Designing a minibinder against a DUF1840 domain-containing protein

The target is a DUF1840 domain-containing protein.

Target sequence: MITFKSKAAQDLDVLKDFAVYVLGLVGKQLGERGVITSDELDGAIAKLEDAVSQAKQARAEHAGHFHEDEPDHAHHEVPPSLAQRVAPFLTMLREAKAQNADIHWGF

Starting binder sequence: SEEEFEGLKREARSVIEQIRRKLGLSDEQYNALMNFVRKVKDYDKLKMFILYLDDVLNNPSEDTLRKALDYIARVSQ

In silico complex, binder last:
């Protein structure tokens, strides 16, 4: 369990694999502890938004090979989109940016 | 606690020595970083400083080192 912390936001607790994944999208390594500095927040937000946009576009292109009507079957759950998966972290980045605060973990 | 704070100072100095050994530092850069550790009285400033130093080790570049040096200039006021 990794806790992202900022003076500008509530703590965000995530699984280690998710922390590695989302930090990789913004160009950071997890390490035992670390920081996304306030100067890096605009770039991190832009990279995460770009990854979400690319995933949404890829999903739409793939969906063009399927029937437009989805079956109404309760046996299969749709996996969460990248946008849904990263939403709490993206919110934290935006809150930190609004206050020019760092985000850190491992302390 | 005072013990916890002194422990963080020892850790910060250790990370600065690792940076010097692995990446190199000018005497001026080394002295600036070490002087901050000596003078700092704010627990949270010291913790954040350690995180900036770790970023230098984990993501070595002129940019990460510059950010650590800029940090001490900003928060020494």
């Amino acid at each position: 369990m990794i806790t992202f912390k900022s003076k500008a936001a509530q703590d965000l607790d995530v699984l280690k694999d998710f922390a590695v994944y989302v930090l990789g999208l913004v160009g950071k390594q997890l390490g035992e502890r670390g920081v996304i500095t306030s100067d890096e927040l605009d770039g991190a937000i832009a990279k995460l938004e770009d990854a979400v946009s690319q995933a949404k576009q890829a999903r739409a292109e793939h969906a063009g090979h399927f029937h437009e009507d989805e079956p109404d079957h309760a046996h299969h759950e749709v996996p969460p989109s990248l946008a849904q998966r990263v939403a709490p972290f993206l919110t934290m980045l935006r809150e930190a940016k609004a206050q020019n605060a760092d985000i850190h973990w491992g302390f | 606690s005072e013990e916890e704070f002194e422990g963080l100072k020892r850790e910060a100095r250790s990370v600065i020595e690792q940076i010097r050994r692995k990446l190199g530092l000018s005497d001026e850069q080394y002295n600036a970083l070490m002087n901050f550790v000596r003078k700092v009285k704010d627990y949270d400033k010291l913790k954040m400083f350690i995180l900036y130093l770790d970023d230098v080790l984990n993501n070595p570049s002129e940019d990460t080192l510059r950010k650590a040096l800029d940090y001490i200039a900003r928060v020494s006021q």

None of these binders has been made or tested; all structures and binding effects are predictions.

1. With the starting design as the reference, what does the replacement K47I in binder helix 3 do? Result: It is predicted to be tolerated, ranking about the same. Isoleucine rests against target F107 as lysine does, which suggests that this contact does not need a positive charge. Elsewhere, binder D55 loses its salt bridge to target K28 and its contact with target V35. The reference is unchanged.

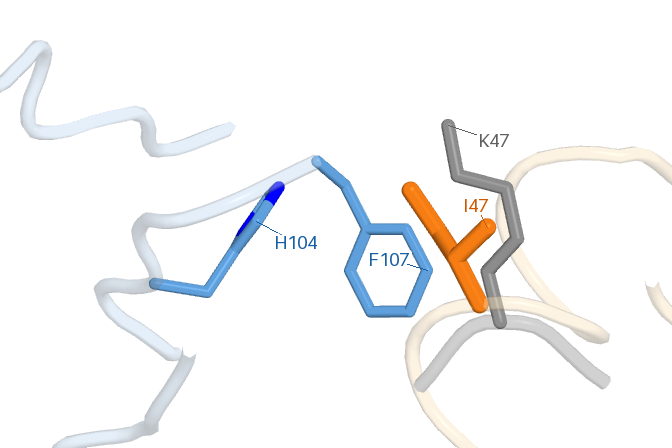
K47I beside target H104 and F107, with the old side chain in gray, the new one in orange and target residues in blue. Throughout, dashed lines are the polar contacts of just the one model drawn; the description keeps to bonds found in a majority of the models.

2. How does leucine fare at the same position, in K47L? Result: The variant ranks worse. Leucine also lies against target F107, but nearby binder I50 loses its contact with that ring. Since leucine and isoleucine are similarly hydrophobic, side-chain shape may account for their different outcomes. The reference keeps K47.

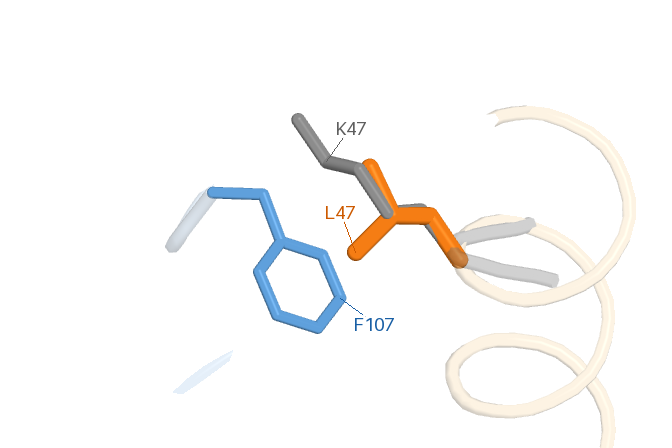
K47L next to target F107.

3. What follows from K67N, in binder helix 4? Result: The replacement is predicted to be advantageous. The lysine's salt bridge with target E40 gives way to a hydrogen bond from the shorter, neutral asparagine. A compact amide may be less costly to hold in place than a flexible lysine, though the contacts alone do not establish this. The K67N variant becomes the reference.

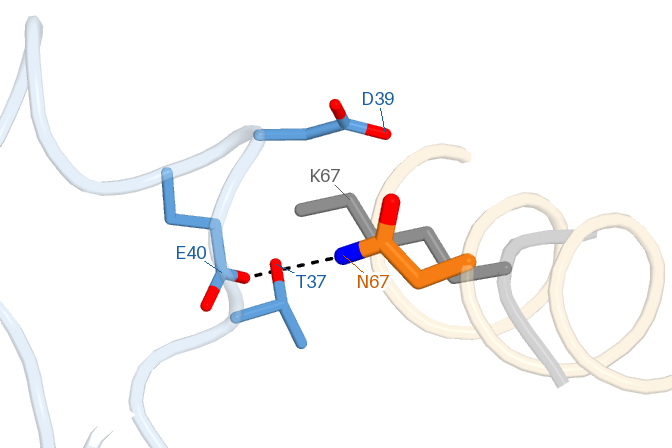
K67N with target T37, D39 and E40.

4. What happens with L51Y/N67K, which puts tyrosine in helix 3 and restores the lysine in helix 4? Result: This variant is far less likely to bind, by the model. In the reference, binder L51 nestles among target R33, G34, V35, H104 and F107, while binder N67 hydrogen-bonds to target E40. The variant cannot be placed reliably on the target, so its contacts are unknown. It undoes a favorable replacement, but this pair alone cannot show what the tyrosine contributes. Neither change is kept.

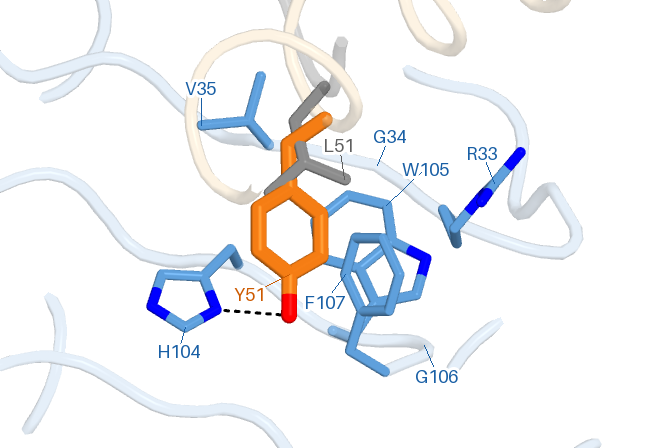
L51Y among target R33 to V35 and H104 to F107.

5. How does L51V/T64Y compare, with a smaller side chain in helix 3 and a larger one in helix 4? Result: It ranks far worse. No dependable bound arrangement emerges. Binder T64 only grazes target E40 in the reference, whereas binder L51 sits in the middle of the interface. Valine could fall short of the surface that leucine covers, but the added tyrosine may also be responsible. The reference stands.

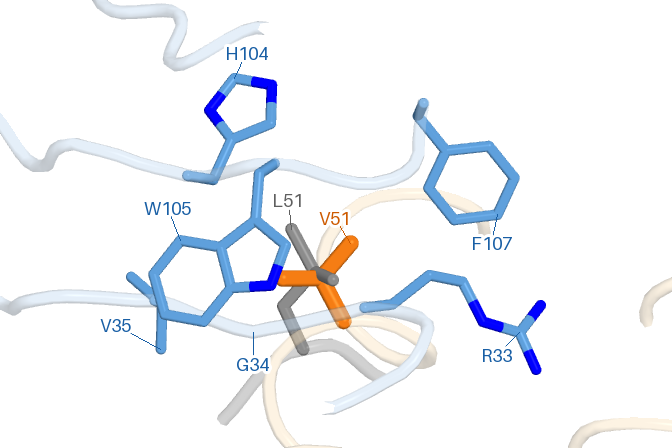
L51V with target R33, G34, V35, H104, W105 and F107.

6. What is the effect of M48I/L51S, both in helix 3? Result: The pair is predicted to be severely damaging. In the reference, binder M48 lies against target D102 and H104, adjoining the patch covered by binder L51. The variant's position on the target is uncertain. A small, polar serine would plausibly give up hydrophobic packing, and branched isoleucine is less adaptable than methionine, but their effects cannot be separated. Both are discarded.

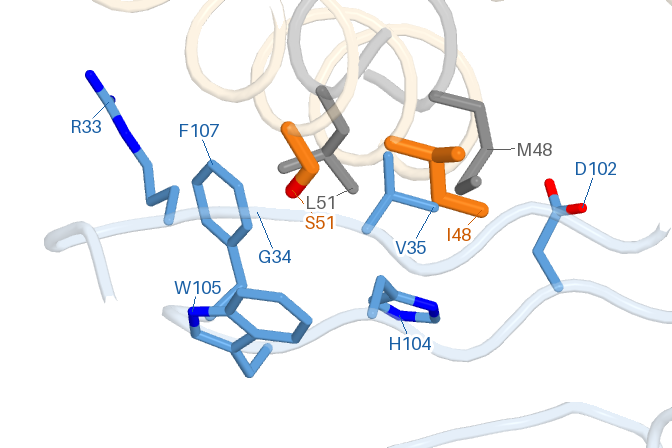
M48I/L51S near target R33, V35, D102, H104 and F107.

7. Does exchanging one positive side chain for another, in K47R, make a difference? Result: The variant is expected to be a weaker binder. Arginine keeps the contact with target F107 and adds a hydrogen bond to its backbone, while binder L8, in helix 1, loses touch with the same residue. The lost packing may outweigh the new bond, so it pays to look beyond the replaced side chain. The reference is unchanged.

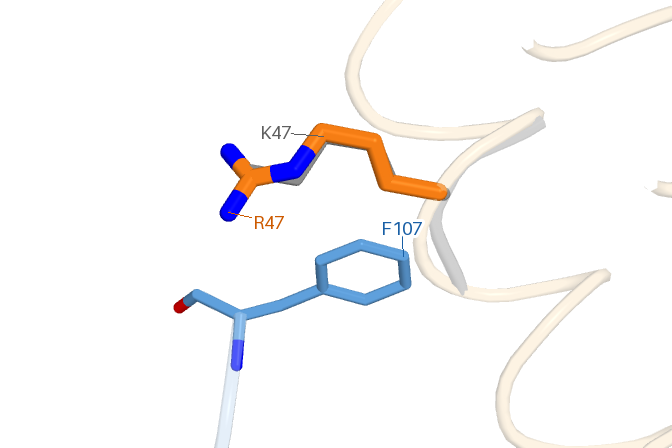
K47R beside target F107.

8. What comes of I50G/L51Y, at neighboring positions in helix 3? Result: The combination is predicted to destabilize the complex greatly. Binder I50 and L51 both touch target F107 in the reference, and the variant yields no trustworthy arrangement for comparison. Glycine removes a hydrophobic side chain and tends to loosen helices, which could make a bulkier neighbor harder to accommodate. That is an inference about the pair, and neither replacement is adopted.

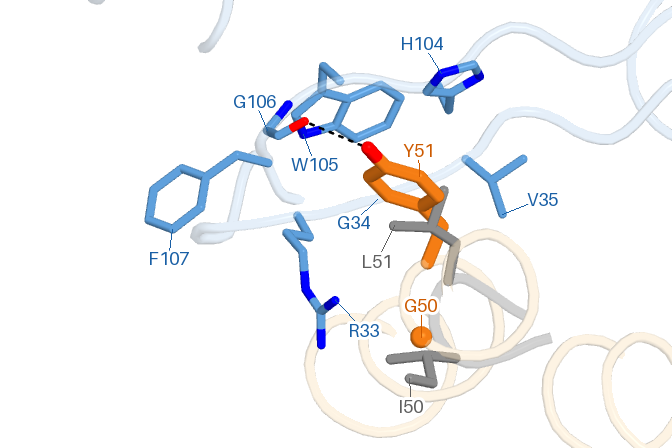
I50G/L51Y with target R33 to V35 and H104 to F107.

9. What if an acidic residue in helix 3 becomes aromatic, as in D55F? Result: The variant ranks far worse. Binder D55 forms a salt bridge with target K28 and touches target V35, although it also lies near the negative charge of target E40. Phenylalanine instead leans on target T37 and E40. Binder L8 also parts from target F107, and binder D54 stops packing against target R33. The aspartate's interactions appear to be worth more than relief from the charge repulsion, and D55 stays.

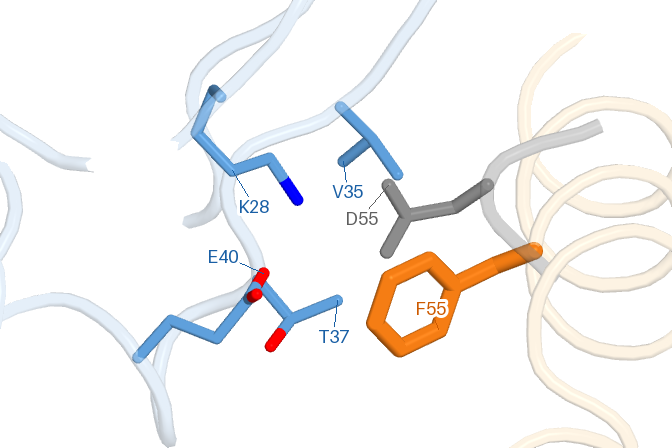
D55F among target K28, V35, T37 and E40.

10. How does L51Y behave on its own? Result: It is predicted to be tolerated, with about the same rank as the reference. Tyrosine keeps the contacts with target R33, G34, H104 and F107, trades target V35 for W105, and hydrogen-bonds to target H104. Binder I50 now reaches target R33, binder Y52 reaches target V35, and binder N58 bonds to the backbone of target R33. These additions bring no clear gain, so L51 stays. The large losses in variants 4 and 8 therefore seem to depend on the accompanying replacements, alone or combined with tyrosine.

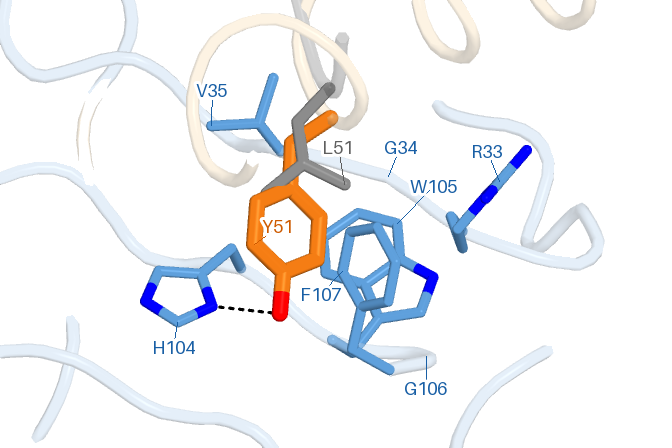
L51Y surrounded by target R33 to V35 and H104 to F107.

11. What does a positive charge do in helix 3 when introduced by M48K? Result: The variant is expected to be a much weaker binder. Lysine makes a salt bridge with target D102 but gives up methionine's packing against target D102 and H104. Contacts also disappear between binder Y52 and target D102, and between binder L8 and target F107. A charge pair, which must compete with water, apparently does not repay this wider disturbance. The reference retains M48.

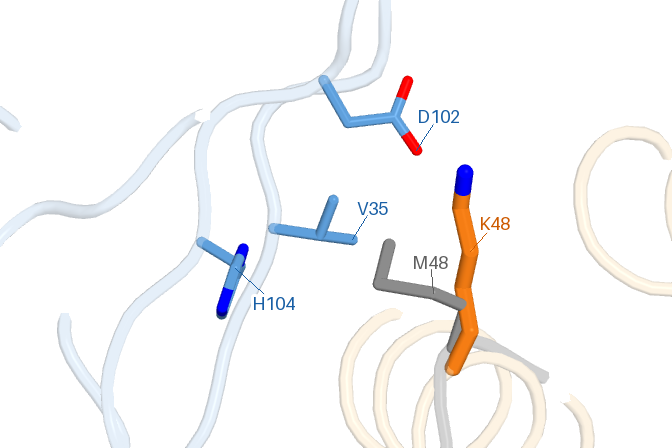
M48K with target V35, D102 and H104.

12. How does the helix 3 pair K47R/D54Y fare? Result: It is more likely to bind, by the model. Binder R47 still touches target F107, and binder Y54 lies against target R33 without the aspartate's salt bridge. The gain comes even though binder M48 leaves target D102 and H104, binder L51 leaves target R33, and binder E11 approaches the like charge of target E32. Because K47R alone ranks worse in variant 7, D54Y is the likely source of the benefit, perhaps because an aromatic ring pairs well with arginine's flat, charged group. Both replacements join K67N in the new reference.

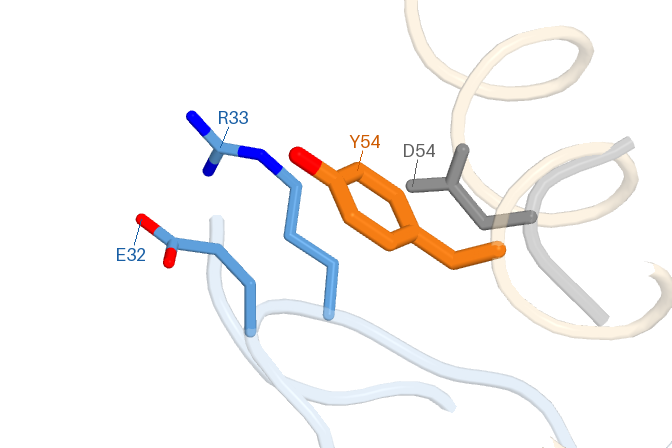
D54Y beside target E32 and R33.

13. What happens when E6M/D55L makes acidic positions in helices 1 and 3 hydrophobic? Result: The pair is predicted to be highly damaging. The variant has no reliable placement on the target. In the reference, binder E6 makes no lasting target contact, while binder D55 pairs with target K28. Losing that salt bridge is a plausible cause, consistent with D55F, though an effect of E6M is not excluded. The reference stays as it is.

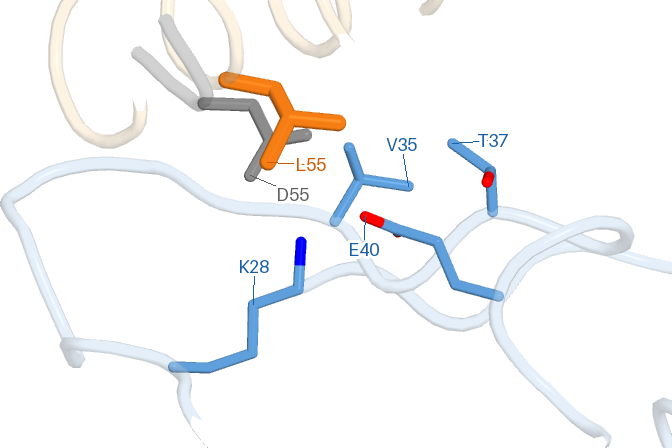
D55L near target K28, V35, T37 and E40.

14. What is the effect of smaller side chains in helices 1 and 3, in L8V/Y54Q? Result: The variant ranks far worse. Valine lacks leucine's steady contact with target F107, and glutamine still touches target R33 but offers no aromatic face. Binder M48 regains target D102 and H104, binder L51 regains target R33 while losing target G34, and binder E11 moves away from target E32. The recovered contacts apparently do not compensate, though either replacement could drive the loss. L8 and Y54 remain.

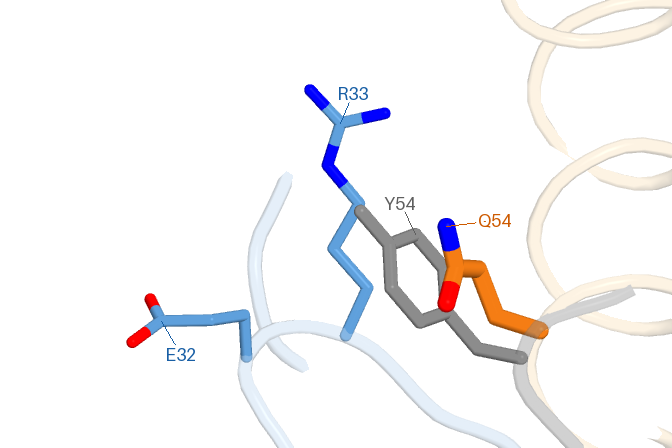
Y54Q with target E32 and R33.

15. What does L51Y do now that the reference carries R47 and Y54? Result: It is predicted to destabilize the complex. Tyrosine hydrogen-bonds to target H104 and lies against target H104, W105 and F107, but lacks leucine's contacts with target G34 and V35. The neighboring gains seen in variant 10 do not recur. The same replacement can thus fare differently in a new setting, here possibly because binder Y54 sits one helical turn away. L51 is kept.

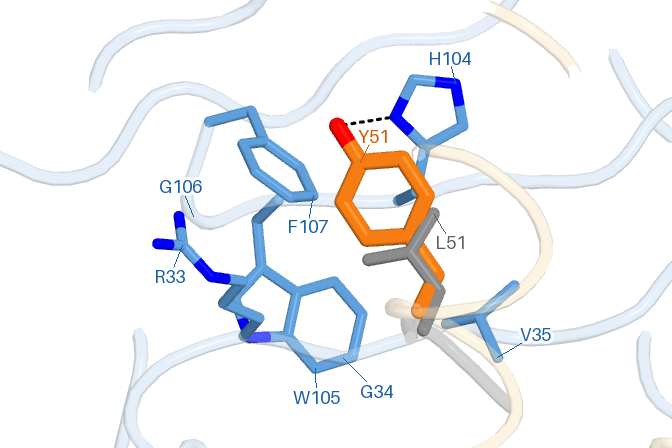
L51Y shown with target R33 to V35 and H104 to F107.

16. How does K45E/N58Q, a charge reversal and a longer amide in helix 3, compare? Result: It is less likely to bind, by the model. Binder position 45 has no steady target contact with either side chain. Binder N58 only brushes target Q29, G31, E32 and R33, whereas Q58 rests on target G31, hydrogen-bonds to the backbone of target E32 and R33, and bonds through its own backbone to target Q29. These added contacts do not explain the decline, and the replacements cannot be judged separately. Neither is carried forward.

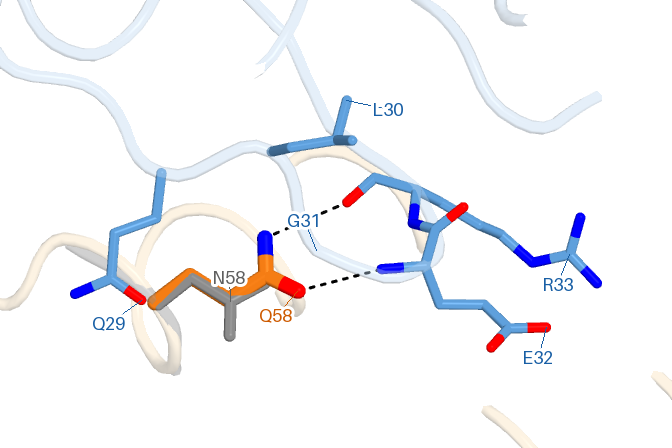
N58Q alongside target Q29 to R33.

17. What follows from N35G/R47K, which puts glycine in helix 2 and returns lysine to helix 3? Result: The pair is predicted to be tolerated, ranking about level with the reference. Binder position 35 makes no persistent target contact before or after, and lysine at binder position 47 meets target F107 as arginine does. This supports the inference that arginine is not the source of the gain in variant 12. The reference keeps N35 and R47.

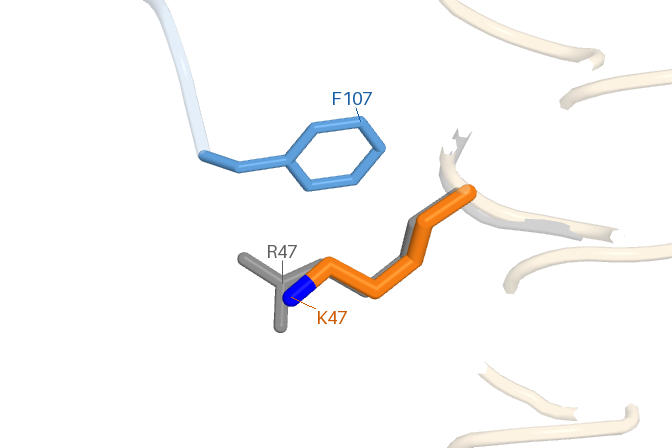
R47K next to target F107.

18. What do the more hydrophobic side chains of R47Y/N58L do in helix 3? Result: The variant is expected to be a far weaker binder. Its bound arrangement is too uncertain to read contacts from. In the reference, binder R47 meets target F107 and binder N58 skims the target loop from Q29 to R33. Tyrosine might fit poorly, or leucine might suit the polar loop badly, but neither idea is tested alone. Both replacements are dropped.

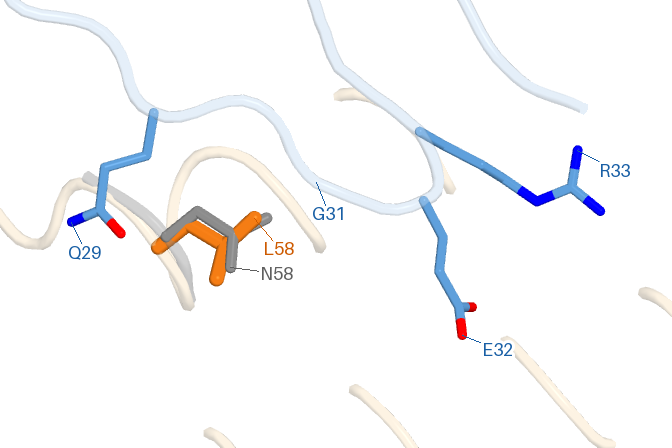
N58L near target Q29, G31, E32 and R33.

19. How does R47L/D55V fare, with two charged residues of helix 3 made aliphatic? Result: It ranks far worse. No convincing placement on the target is found. Valine cannot reproduce the salt bridge from binder D55 to target K28, and leucine at binder position 47 is already unfavorable in variant 2, so both may contribute. The reference is unchanged.

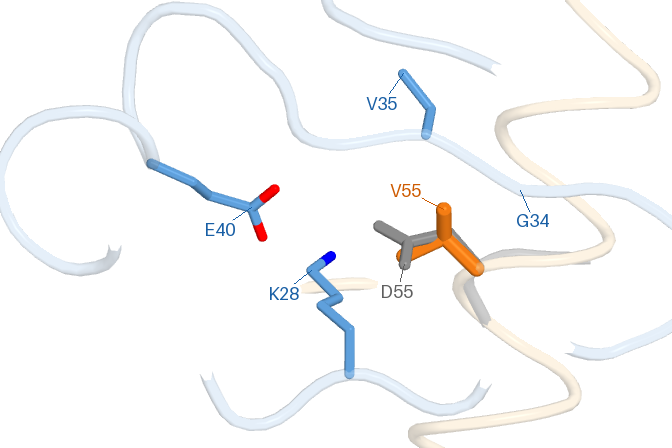
D55V, with the variant laid onto the earlier design's pose, beside target K28, G34, V35 and E40.

The best design overall is variant 12, which carries K47R/D54Y/K67N. It ranks far better than the starting design, and its interface is predicted with confidence.

Final binder sequence: SEEEFEGLKREARSVIEQIRRKLGLSDEQYNALMNFVRKVKDYDKLRMFILYLYDVLNNPSEDTLRNALDYIARVSQ

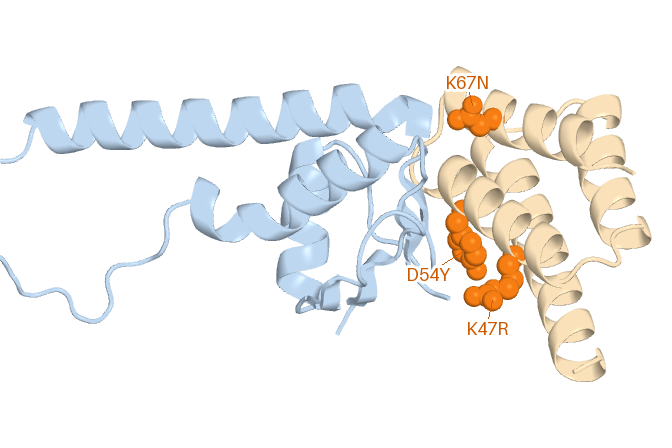
The whole final complex, with the target in pale blue, the binder in pale orange and the side chains that differ from the start as orange spheres.

Against this target, the predictions favor an interface carried by binder helix 3, with support from helix 1. Binder L51 covers target G34, V35, H104 and F107, and binder L8, R47 and I50 also gather around target F107. Leucine is the best-supported choice at binder position 51, since tyrosine is at best neutral and smaller residues appear only in pairs that rank far worse. Hydrophobic L8 and I50 seem worth preserving, and position 47 appears to accept lysine or arginine once Y54 is present.

Around this patch, the predictions favor tyrosine at binder position 54 against target R33, which also forms a salt bridge with binder E11, and aspartate at binder position 55 opposite target K28. Binder Y52 rests on target T37, while binder N59 touches target K28 and bonds to the backbone of target Q29, though neither is varied here. Asparagine is preferred to lysine at binder position 67, although it makes no steady target contact in the final complex.

The predictions argue against hydrophobic replacements for binder D55, lysine at binder position 48 and leucine at binder position 47. They also give little reward to an added hydrogen bond or salt bridge when it costs packing around target F107.